The target is a two-component system response regulator from Spirochaetota, possibly a single domain of it.

Target sequence: MIRGLIVDDAAIMRLRLREILEPRYEIVAEAGDGNEAIEMYDRYKPDFITLDISMPNTNGMEALEILMQRTPPPRIIIVSAVGQQRLVIKALQGGAKDFVIKPFESPRVLKAVERVMSNGTNPG

Starting nanobody binder, numbered sequentially along the chain: QVQLQESGGGLVQPGGSLRLSCAASGTSLGESSNGWYRQAPGKERELVASIGSSGNTFYAESVEGRFTISRDNVKNTLYLQMNSLKPEDTAMYYCRDHLYDSWGQGTQVTVSS

The two are predicted to dock like this:
Amino acid sequence: MIRGLIVDDAAIMRLRLREILEPRYEIVAEAGDGNEAIEMYDRYKPDFITLDISMPNTNGMEALEILMQRTPPPRIIIVSAVGQQRLVIKALQGGAKDFVIKPFESPRVLKAVERVMSNGTNPG
Amino acid sequence: QVQLQESGGGLVQPGGSLRLSCAASGTSLGESSNGWYRQAPGKERELVASIGSSGNTFYAESVEGRFTISRDNVKNTLYLQMNSLKPEDTAMYYCRDHLYDSWGQGTQVTVSS
């Protein structure tokens, strides 16, 4: 089963993403900031990460850079708020595979993960 | 195999316009994020415009308001409309489907008087 990590500083958002994703994917960990995301990735080795770059007071972009250097790197889907253009551009340049804009609905999130994972396993 | 073929580049005067096209095969554009990158001599490739699978668009600050990215899922083609071109827009332009690590050959855009 494909295994995921949810990264968002808001517990209600992590719960919503877990509810959306758990029917089809195993959510092996959650993280509330970038440092925790790196720790959870190294511990659980998920196949994909949903990474909210709209989190204030976090190091989400630094975490992305670090995670993309892992072997194999996780497949990262960016979750962003409207108006975060510079961060989304930077994340895509850094290797993120897709993005979803808040507010989002279940079909959009599920489709993003399906597409990102349907092209085989993690690169590496 | 994913193949991307850019076209539409050329020589244009400052203030002019060009429309770039990217024909894709081996993948369906719109199944992920797609983008246009550029690389000027001596510089690294930079993402200048992107369009997500849901149609949301983002632009680098240097091109915002002047460039427009779009996608035709029927023709499986990505476009970049480039208006009010400046000499600093001179570069090789590449399209990319962000699920893949492959690049096309690019199309040259040169803005000079």

Everything said here about structures and binding comes from computational prediction, not measurement.

## Mutant 1: position 58

Is F58L likely to be harmful to binding?

Prediction: No, it is likely to be highly beneficial. In the binder's CDR2, Phe58 lies against a largely hydrophobic target patch of Gln85, Val88, Ile89, Phe99 and Ile101. Leucine keeps Gln85, Val88 and Phe99 but draws back from the isoleucines, and binder Tyr59 loses its backbone hydrogen bond to target Gln85. Leucine may fit more comfortably than a rigid ring, though the contacts alone do not explain the gain. F58L is carried forward.

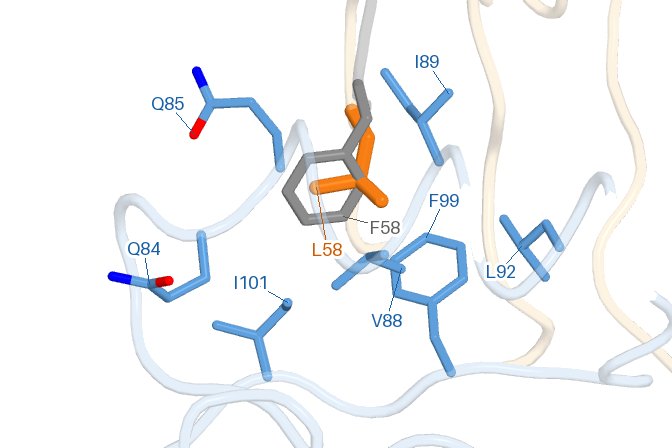
F58L beside target Gln85, Val88, Ile89 and Phe99, with the old side chain gray, the new one orange and target residues blue. Dashes in these pictures mark polar contacts in a single prediction; the text follows the consensus of the predictions, so the two can differ.

## Mutant 2: positions 53 and 56

Would a mutant with S53T and N56D outcompete the best design so far?

Prediction: Yes, plausibly it would. Like the serine before it, Thr53 in CDR2 hydrogen-bonds to target Asp98, and it now rests against target Lys111 and Arg115. Asp56 keeps asparagine's contacts with target Phe99 and Ile101, adding a hydrogen bond to the Ile101 backbone and a salt bridge with target Arg108. An acid should suit this basic helix, but the credit cannot be divided. Both replacements are kept.

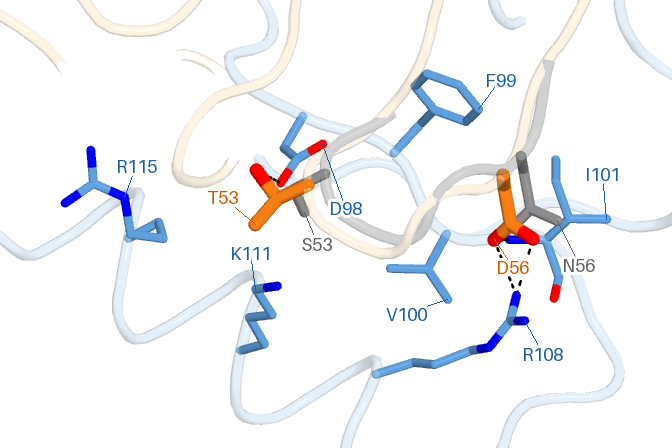
S53T and N56D near target Asp98, Ile101, Arg108, Lys111 and Arg115.

## Mutant 3: position 98

Is there any binding penalty from H98F?

Prediction: Yes, a large one. In CDR3, histidine and phenylalanine both sit against target Leu92 and Lys97, so the contacts do not explain the drop. Histidine's smaller, polar ring may suit the site better. His98 stays.

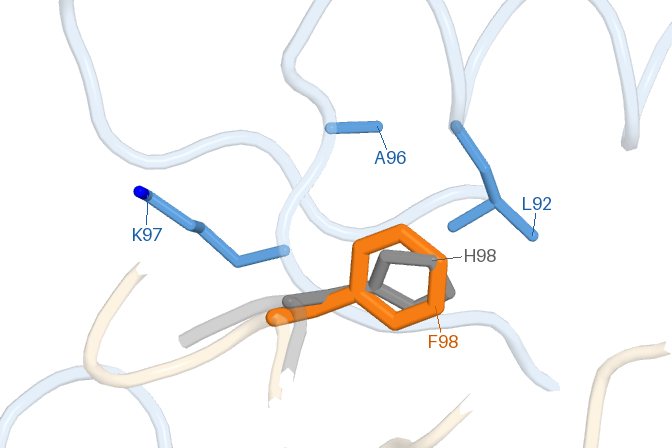
H98F beside target Leu92, Ala96 and Lys97.

## Mutant 4: positions 29, 50 and 52

How would L29I, S50Y and G52S change the binder's engagement with the target?

Prediction: They strengthen it. Ser50 in CDR2 merely touches target Phe99. Tyr50 lays its ring against target Leu92 and Phe99 and hydrogen-bonds to target Asp98 and the Phe99 backbone, suiting a surface that is both greasy and polar. Before and after, binder position 29 has no lasting contact and position 52 only grazes the target. Tyrosine is thus the likeliest contributor, though it is not tested alone. All three replacements are carried forward.

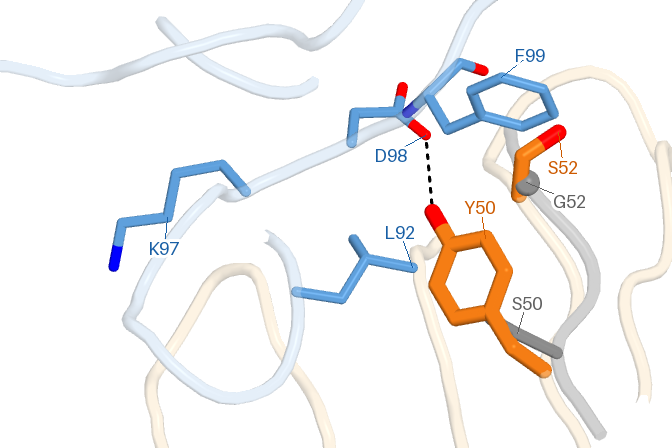
S50Y and G52S near target Leu92, Lys97, Asp98 and Phe99.

## Mutant 5: position 31

Should we worry that E31Q might wreck binding?

Prediction: No, it seems to leave binding about the same. Glu31 in CDR1 meets target Arg115 with a salt bridge and a backbone hydrogen bond, whereas neutral glutamine only brushes it. The pairing appears dispensable, perhaps because water competes for such charges. With nothing gained, Glu31 stays.

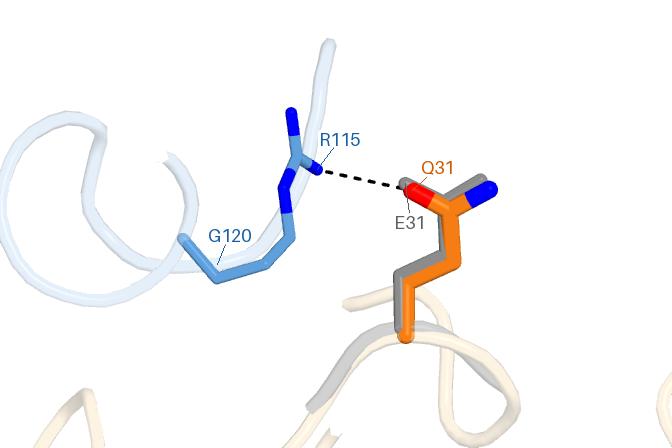
E31Q near target Arg115 and Gly120.

## Mutant 6: positions 99 and 100

Is the pair L99T and Y100T an upgrade over the best design so far?

Prediction: No, it is a steep downgrade. In CDR3, Leu99 nestles among target Lys97, Arg115, Val116 and Asn119, while Tyr100 hydrogen-bonds to Asn119 and reaches target Asn122. Thr99 loses Lys97 and Val116, and Thr100 hardly meets Asn119. The short side chains probably leave this end of the target helix poorly covered. Neither is kept.

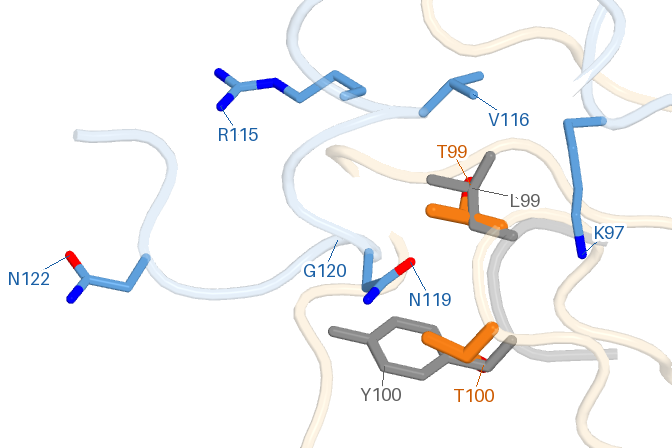
L99T and Y100T near target Lys97, Arg115, Val116, Asn119 and Asn122.

## Mutant 7: positions 31, 52 and 54

Are E31D, S52F and S54E likely to be harmful to binding?

Prediction: Yes, very harmful, and the mutant has no reliably modelled position on the target. Beforehand, Glu31 pairs with target Arg115, Ser54 touches target Arg108, and Ser52 sits just off target Asp98 and Phe99. A ring at 52 might crowd that strand, but there are no dependable new contacts to check. The set is dropped.

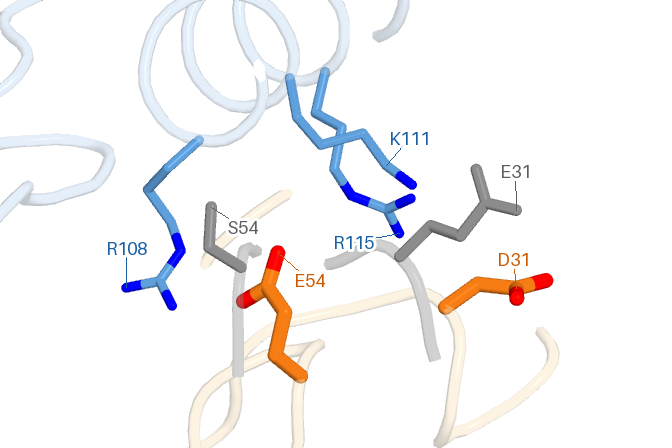
E31D and S54E with target Arg108, Lys111 and Arg115.

## Mutant 8: positions 54, 59 and 99

Would a mutant with S54F, Y59I and L99S outcompete the best design so far?

Prediction: No, it would plausibly lose by a wide margin. Phe54 adds target Pro107 to serine's contact with Arg108, and Ile59 stays as peripheral as tyrosine. Ser99 gives up leucine's close fit against target Lys97, Arg115 and Val116. As in mutant 6, lost hydrophobic bulk at 99 is a reasonable suspect, though not an isolated one. None is kept.

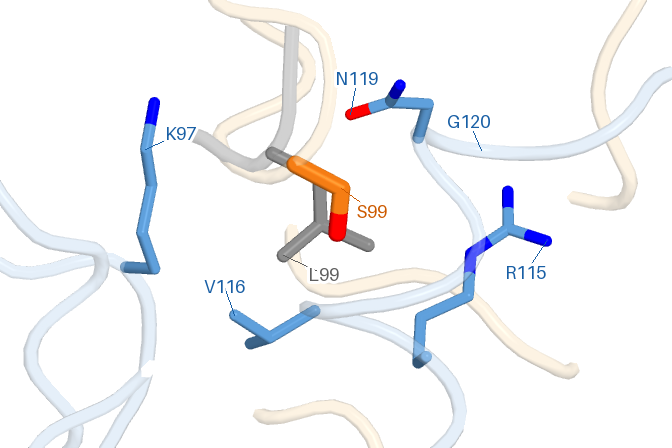
L99S near target Lys97, Arg115, Val116 and Asn119.

## Mutant 9: positions 33, 56 and 59

Is there any binding penalty from S33E, D56S and Y59E?

Prediction: Yes, a heavy one, and the modelled complex is too uncertain to read. Ser33 in CDR1 had hydrogen-bonded to the target's Lys97 backbone beside Asp98, where a longer, acidic side chain could be repelled. Serine at 56 cannot make aspartate's salt bridge with target Arg108, while Tyr59 had little contact to lose. All three are discarded.

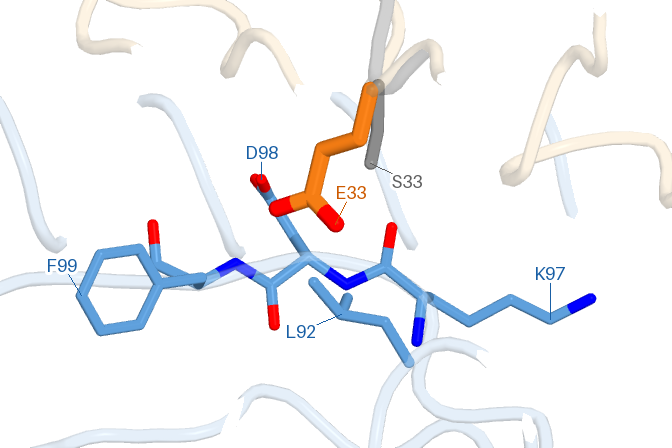
S33E, laid onto the earlier design's pose, near target Lys97, Asp98 and Phe99.

## Mutant 10: positions 54 and 98

How would S54D and H98W change the binder's engagement with the target?

Prediction: They weaken it greatly. Asp54 gains salt bridges with target Arg108 and Lys111. Trp98, however, loses histidine's contact with target Leu92 and the backbone hydrogen bond to Lys97. Since phenylalanine alone also fares badly here, a larger, greasier ring is the likelier cause. Neither is kept.

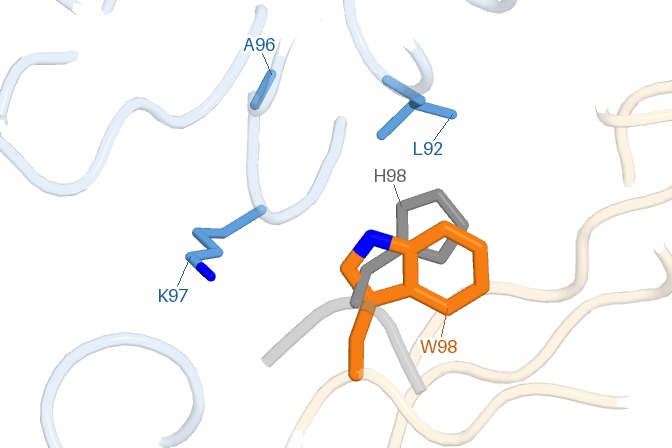
H98W beside target Leu92, Ala96 and Lys97.

## Mutant 11: positions 30, 50 and 52

Should we worry that G30S, Y50F and S52I might wreck binding?

Prediction: Yes, binding is expected to worsen sharply. Phe50 still meets target Leu92 and Phe99 but lacks the hydroxyl that bonds to the strand. Ile52 now leans on target Phe99, binder Thr53 loses its hydrogen bonds to target Asp98, and Ser30 makes no lasting contact. The missing hydroxyl, crowding at 52, or both could be responsible. The set is dropped.

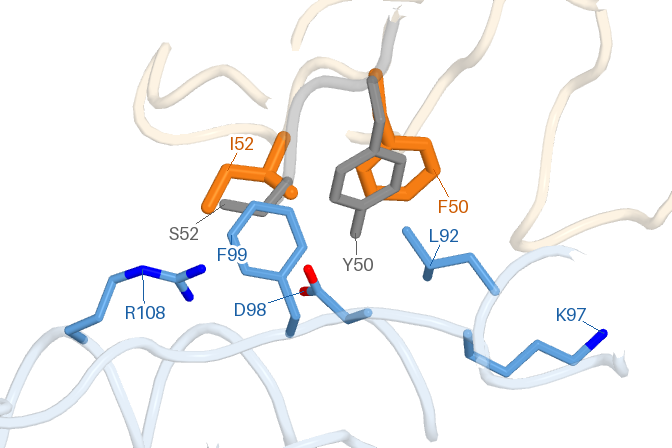
Y50F and S52I near target Leu92, Asp98 and Phe99.

## Mutant 12: positions 53, 58 and 101

Is the combination of T53S, L58M and D101E an upgrade over the best design so far?

Prediction: No, it is a major downgrade. Met58 reaches beyond leucine to target Ile89 and Ile101, much as phenylalanine did, and Glu101 in CDR3 gains a salt bridge with target Lys97. Ser53 still bonds to target Asp98 but loses threonine's snug contact with it and the backbone bond to target Lys111. The added contacts apparently do not compensate, and no single cause is clear. None is kept.

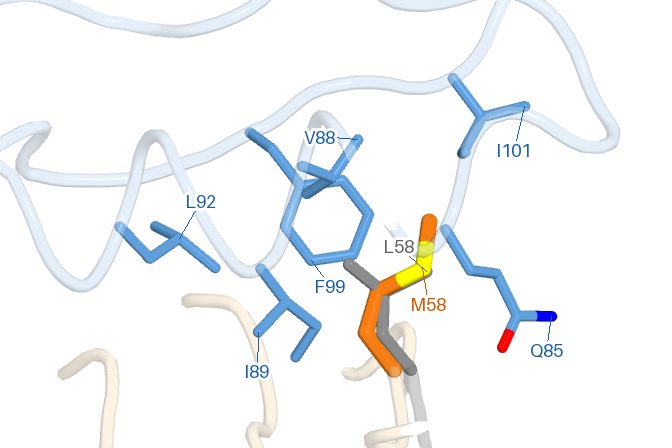
L58M among target Gln85, Val88, Ile89, Phe99 and Ile101.

## Mutant 13: positions 53 and 56

Are T53Y and D56T likely to be harmful to binding?

Prediction: Yes, severely so. Tyr53 lies along target Lys111, Ala112 and Arg115 without threonine's hydrogen bonds to Asp98. Thr56 touches target Phe99 but forfeits the Arg108 salt bridge. Binder Ser33 and Tyr50 also lose bonds to the target backbone, suggesting a wider disturbance. Thr53 and Asp56 stay.

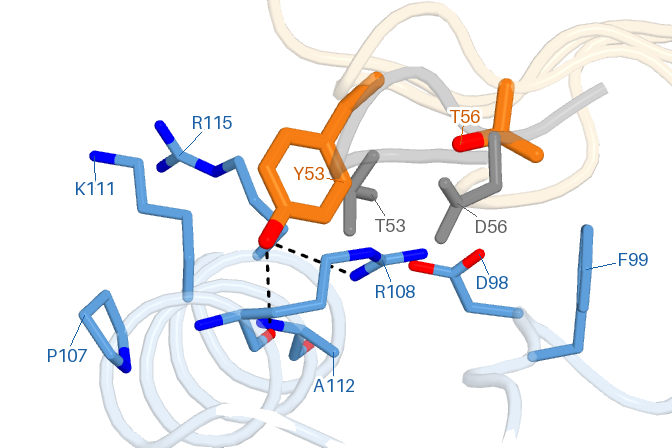
T53Y and D56T near target Asp98, Phe99, Arg108, Lys111 and Arg115.

## Mutant 14: positions 31, 50 and 52

Would a mutant with E31N, Y50E and S52Y outcompete the best design so far?

Prediction: No, it would plausibly fall far behind, and its placement on the target is unreliable. Glu50 would swap the ring covering target Leu92 and Phe99 for a negative charge near Asp98, and Tyr52 again brings bulk beside that strand. Asn31 gives up a charge that seemed dispensable in mutant 5, making it the weakest suspect. All three are discarded.

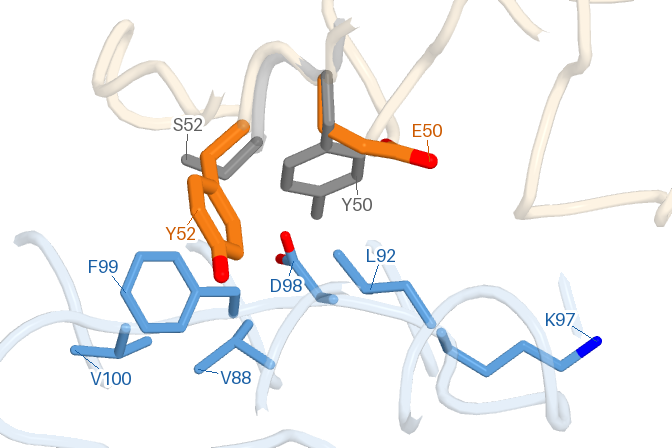
S52Y and Y50E, laid onto the earlier design's pose, near target Leu92, Asp98 and Phe99.

## Mutant 15: positions 31, 33 and 99

Is there any binding penalty from E31D, S33R and L99R?

Prediction: Yes, a large one. Asp31 preserves glutamate's contacts with target Arg115, and Arg33 keeps serine's bond to the target's Lys97 backbone while reaching Asn119. Arg99 loses leucine's hydrophobic fit and puts a positive charge near target Arg115, which probably contributes to the drop. None is kept.

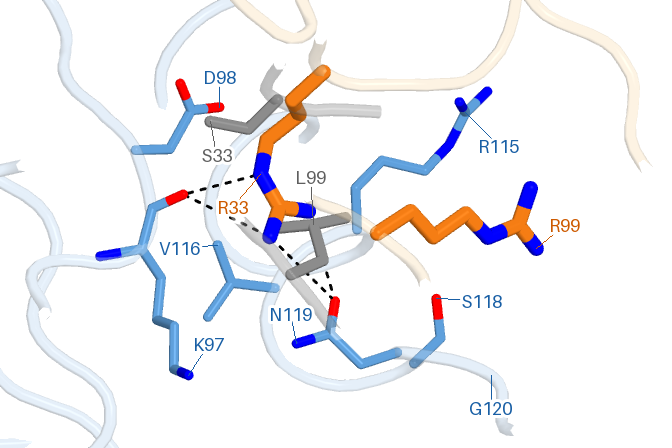
L99R and S33R near target Lys97, Asp98, Arg115 and Asn119.

## Mutant 16: positions 53, 58 and 100

How would T53E, L58I and Y100S change the binder's engagement with the target?

Prediction: They weaken it. Glu53 forms a salt bridge with target Arg108, but binder Asp56 loses its own, and the new acid sits close to target Asp98. Ile58 adds target Ile89 to leucine's contacts, while Ser100 loses tyrosine's hold on target Asn119 and Asn122. Charge repulsion and lost coverage may both count. The set is dropped.

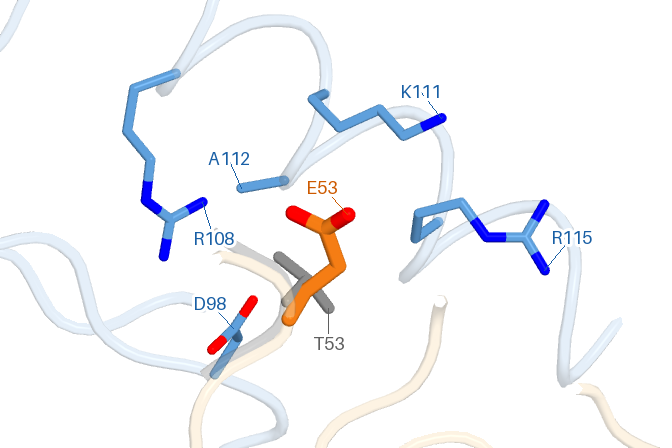
T53E near target Asp98, Arg108, Lys111 and Arg115.

## Mutant 17: positions 31, 58 and 96

Should we worry that E31W, L58I and R96E might wreck binding?

Prediction: Yes, binding is expected to be much worse. Trp31 trades the salt bridge with target Arg115 for contacts extending to Thr121, Asn122 and Pro123, and Ile58 again adds target Ile89. In CDR3, Glu96 loses arginine's hydrogen bond to the target's Leu92 backbone and finds no lasting partner. That charge reversal may matter, but it is not isolated. None is kept.

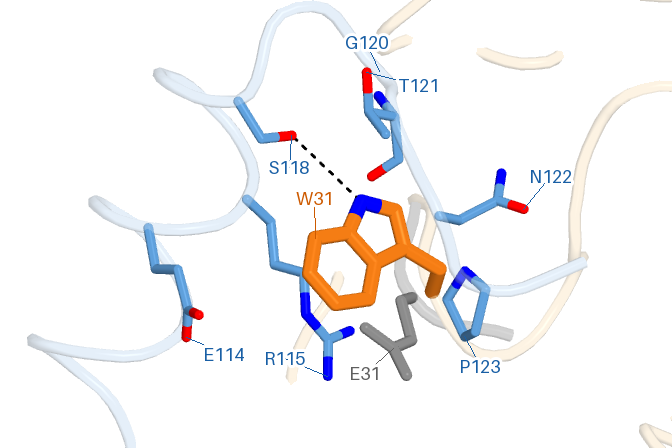
E31W near target Arg115, Thr121, Asn122 and Pro123.

## The resulting design and what the target wants

The best design overall is mutant 4, which carries L29I, S50Y, G52S, S53T, N56D and F58L. It is predicted to bind far better than the starting binder, with a confidently modelled interface.

Its sequence: QVQLQESGGGLVQPGGSLRLSCAASGTSIGESSNGWYRQAPGKERELVAYISTSGDTLYAESVEGRFTISRDNVKNTLYLQMNSLKPEDTAMYYCRDHLYDSWGQGTQVTVSS

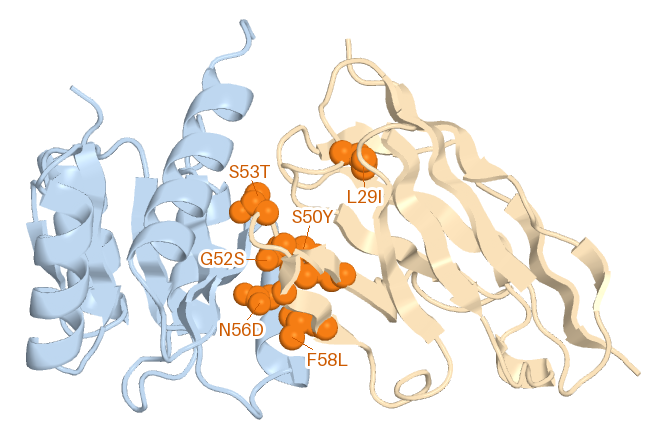
The final complex, with the target pale blue, the binder pale orange and side chains that differ from the start as orange spheres.

The predictions favor a binder that covers the target's hydrophobic surface while hydrogen-bonding to the Lys97 to Phe99 stretch. In CDR2, that means leucine at 58 against target Val88 and Phe99, and tyrosine at 50 for both its ring and its hydroxyl. Most weaker mutants lose the bond from Tyr50 to the target's Phe99 backbone. Small polar residues suit binder positions 33, 52 and 53, and aspartate at 56 complements target Arg108.

In CDR3, the predictions favor histidine at 98, hydrophobic leucine at 99 and tyrosine at 100, with Arg96 bonding to the target's Leu92 backbone. Framework Leu47, against target Ile89, Leu92 and Gln93, and Glu61, paired with target Arg86, complete the interface but are never varied. The charge at binder position 31 appears optional.

The predictions disfavor larger hydrophobic rings at binder position 98, bulk at 52 or 53, acids beside target Asp98, and short or positive side chains at binder position 99. Only the warning at 98 rests on a lone replacement; the others are inferred from combinations. Extra contacts and salt bridges do not by themselves signal better predicted binding.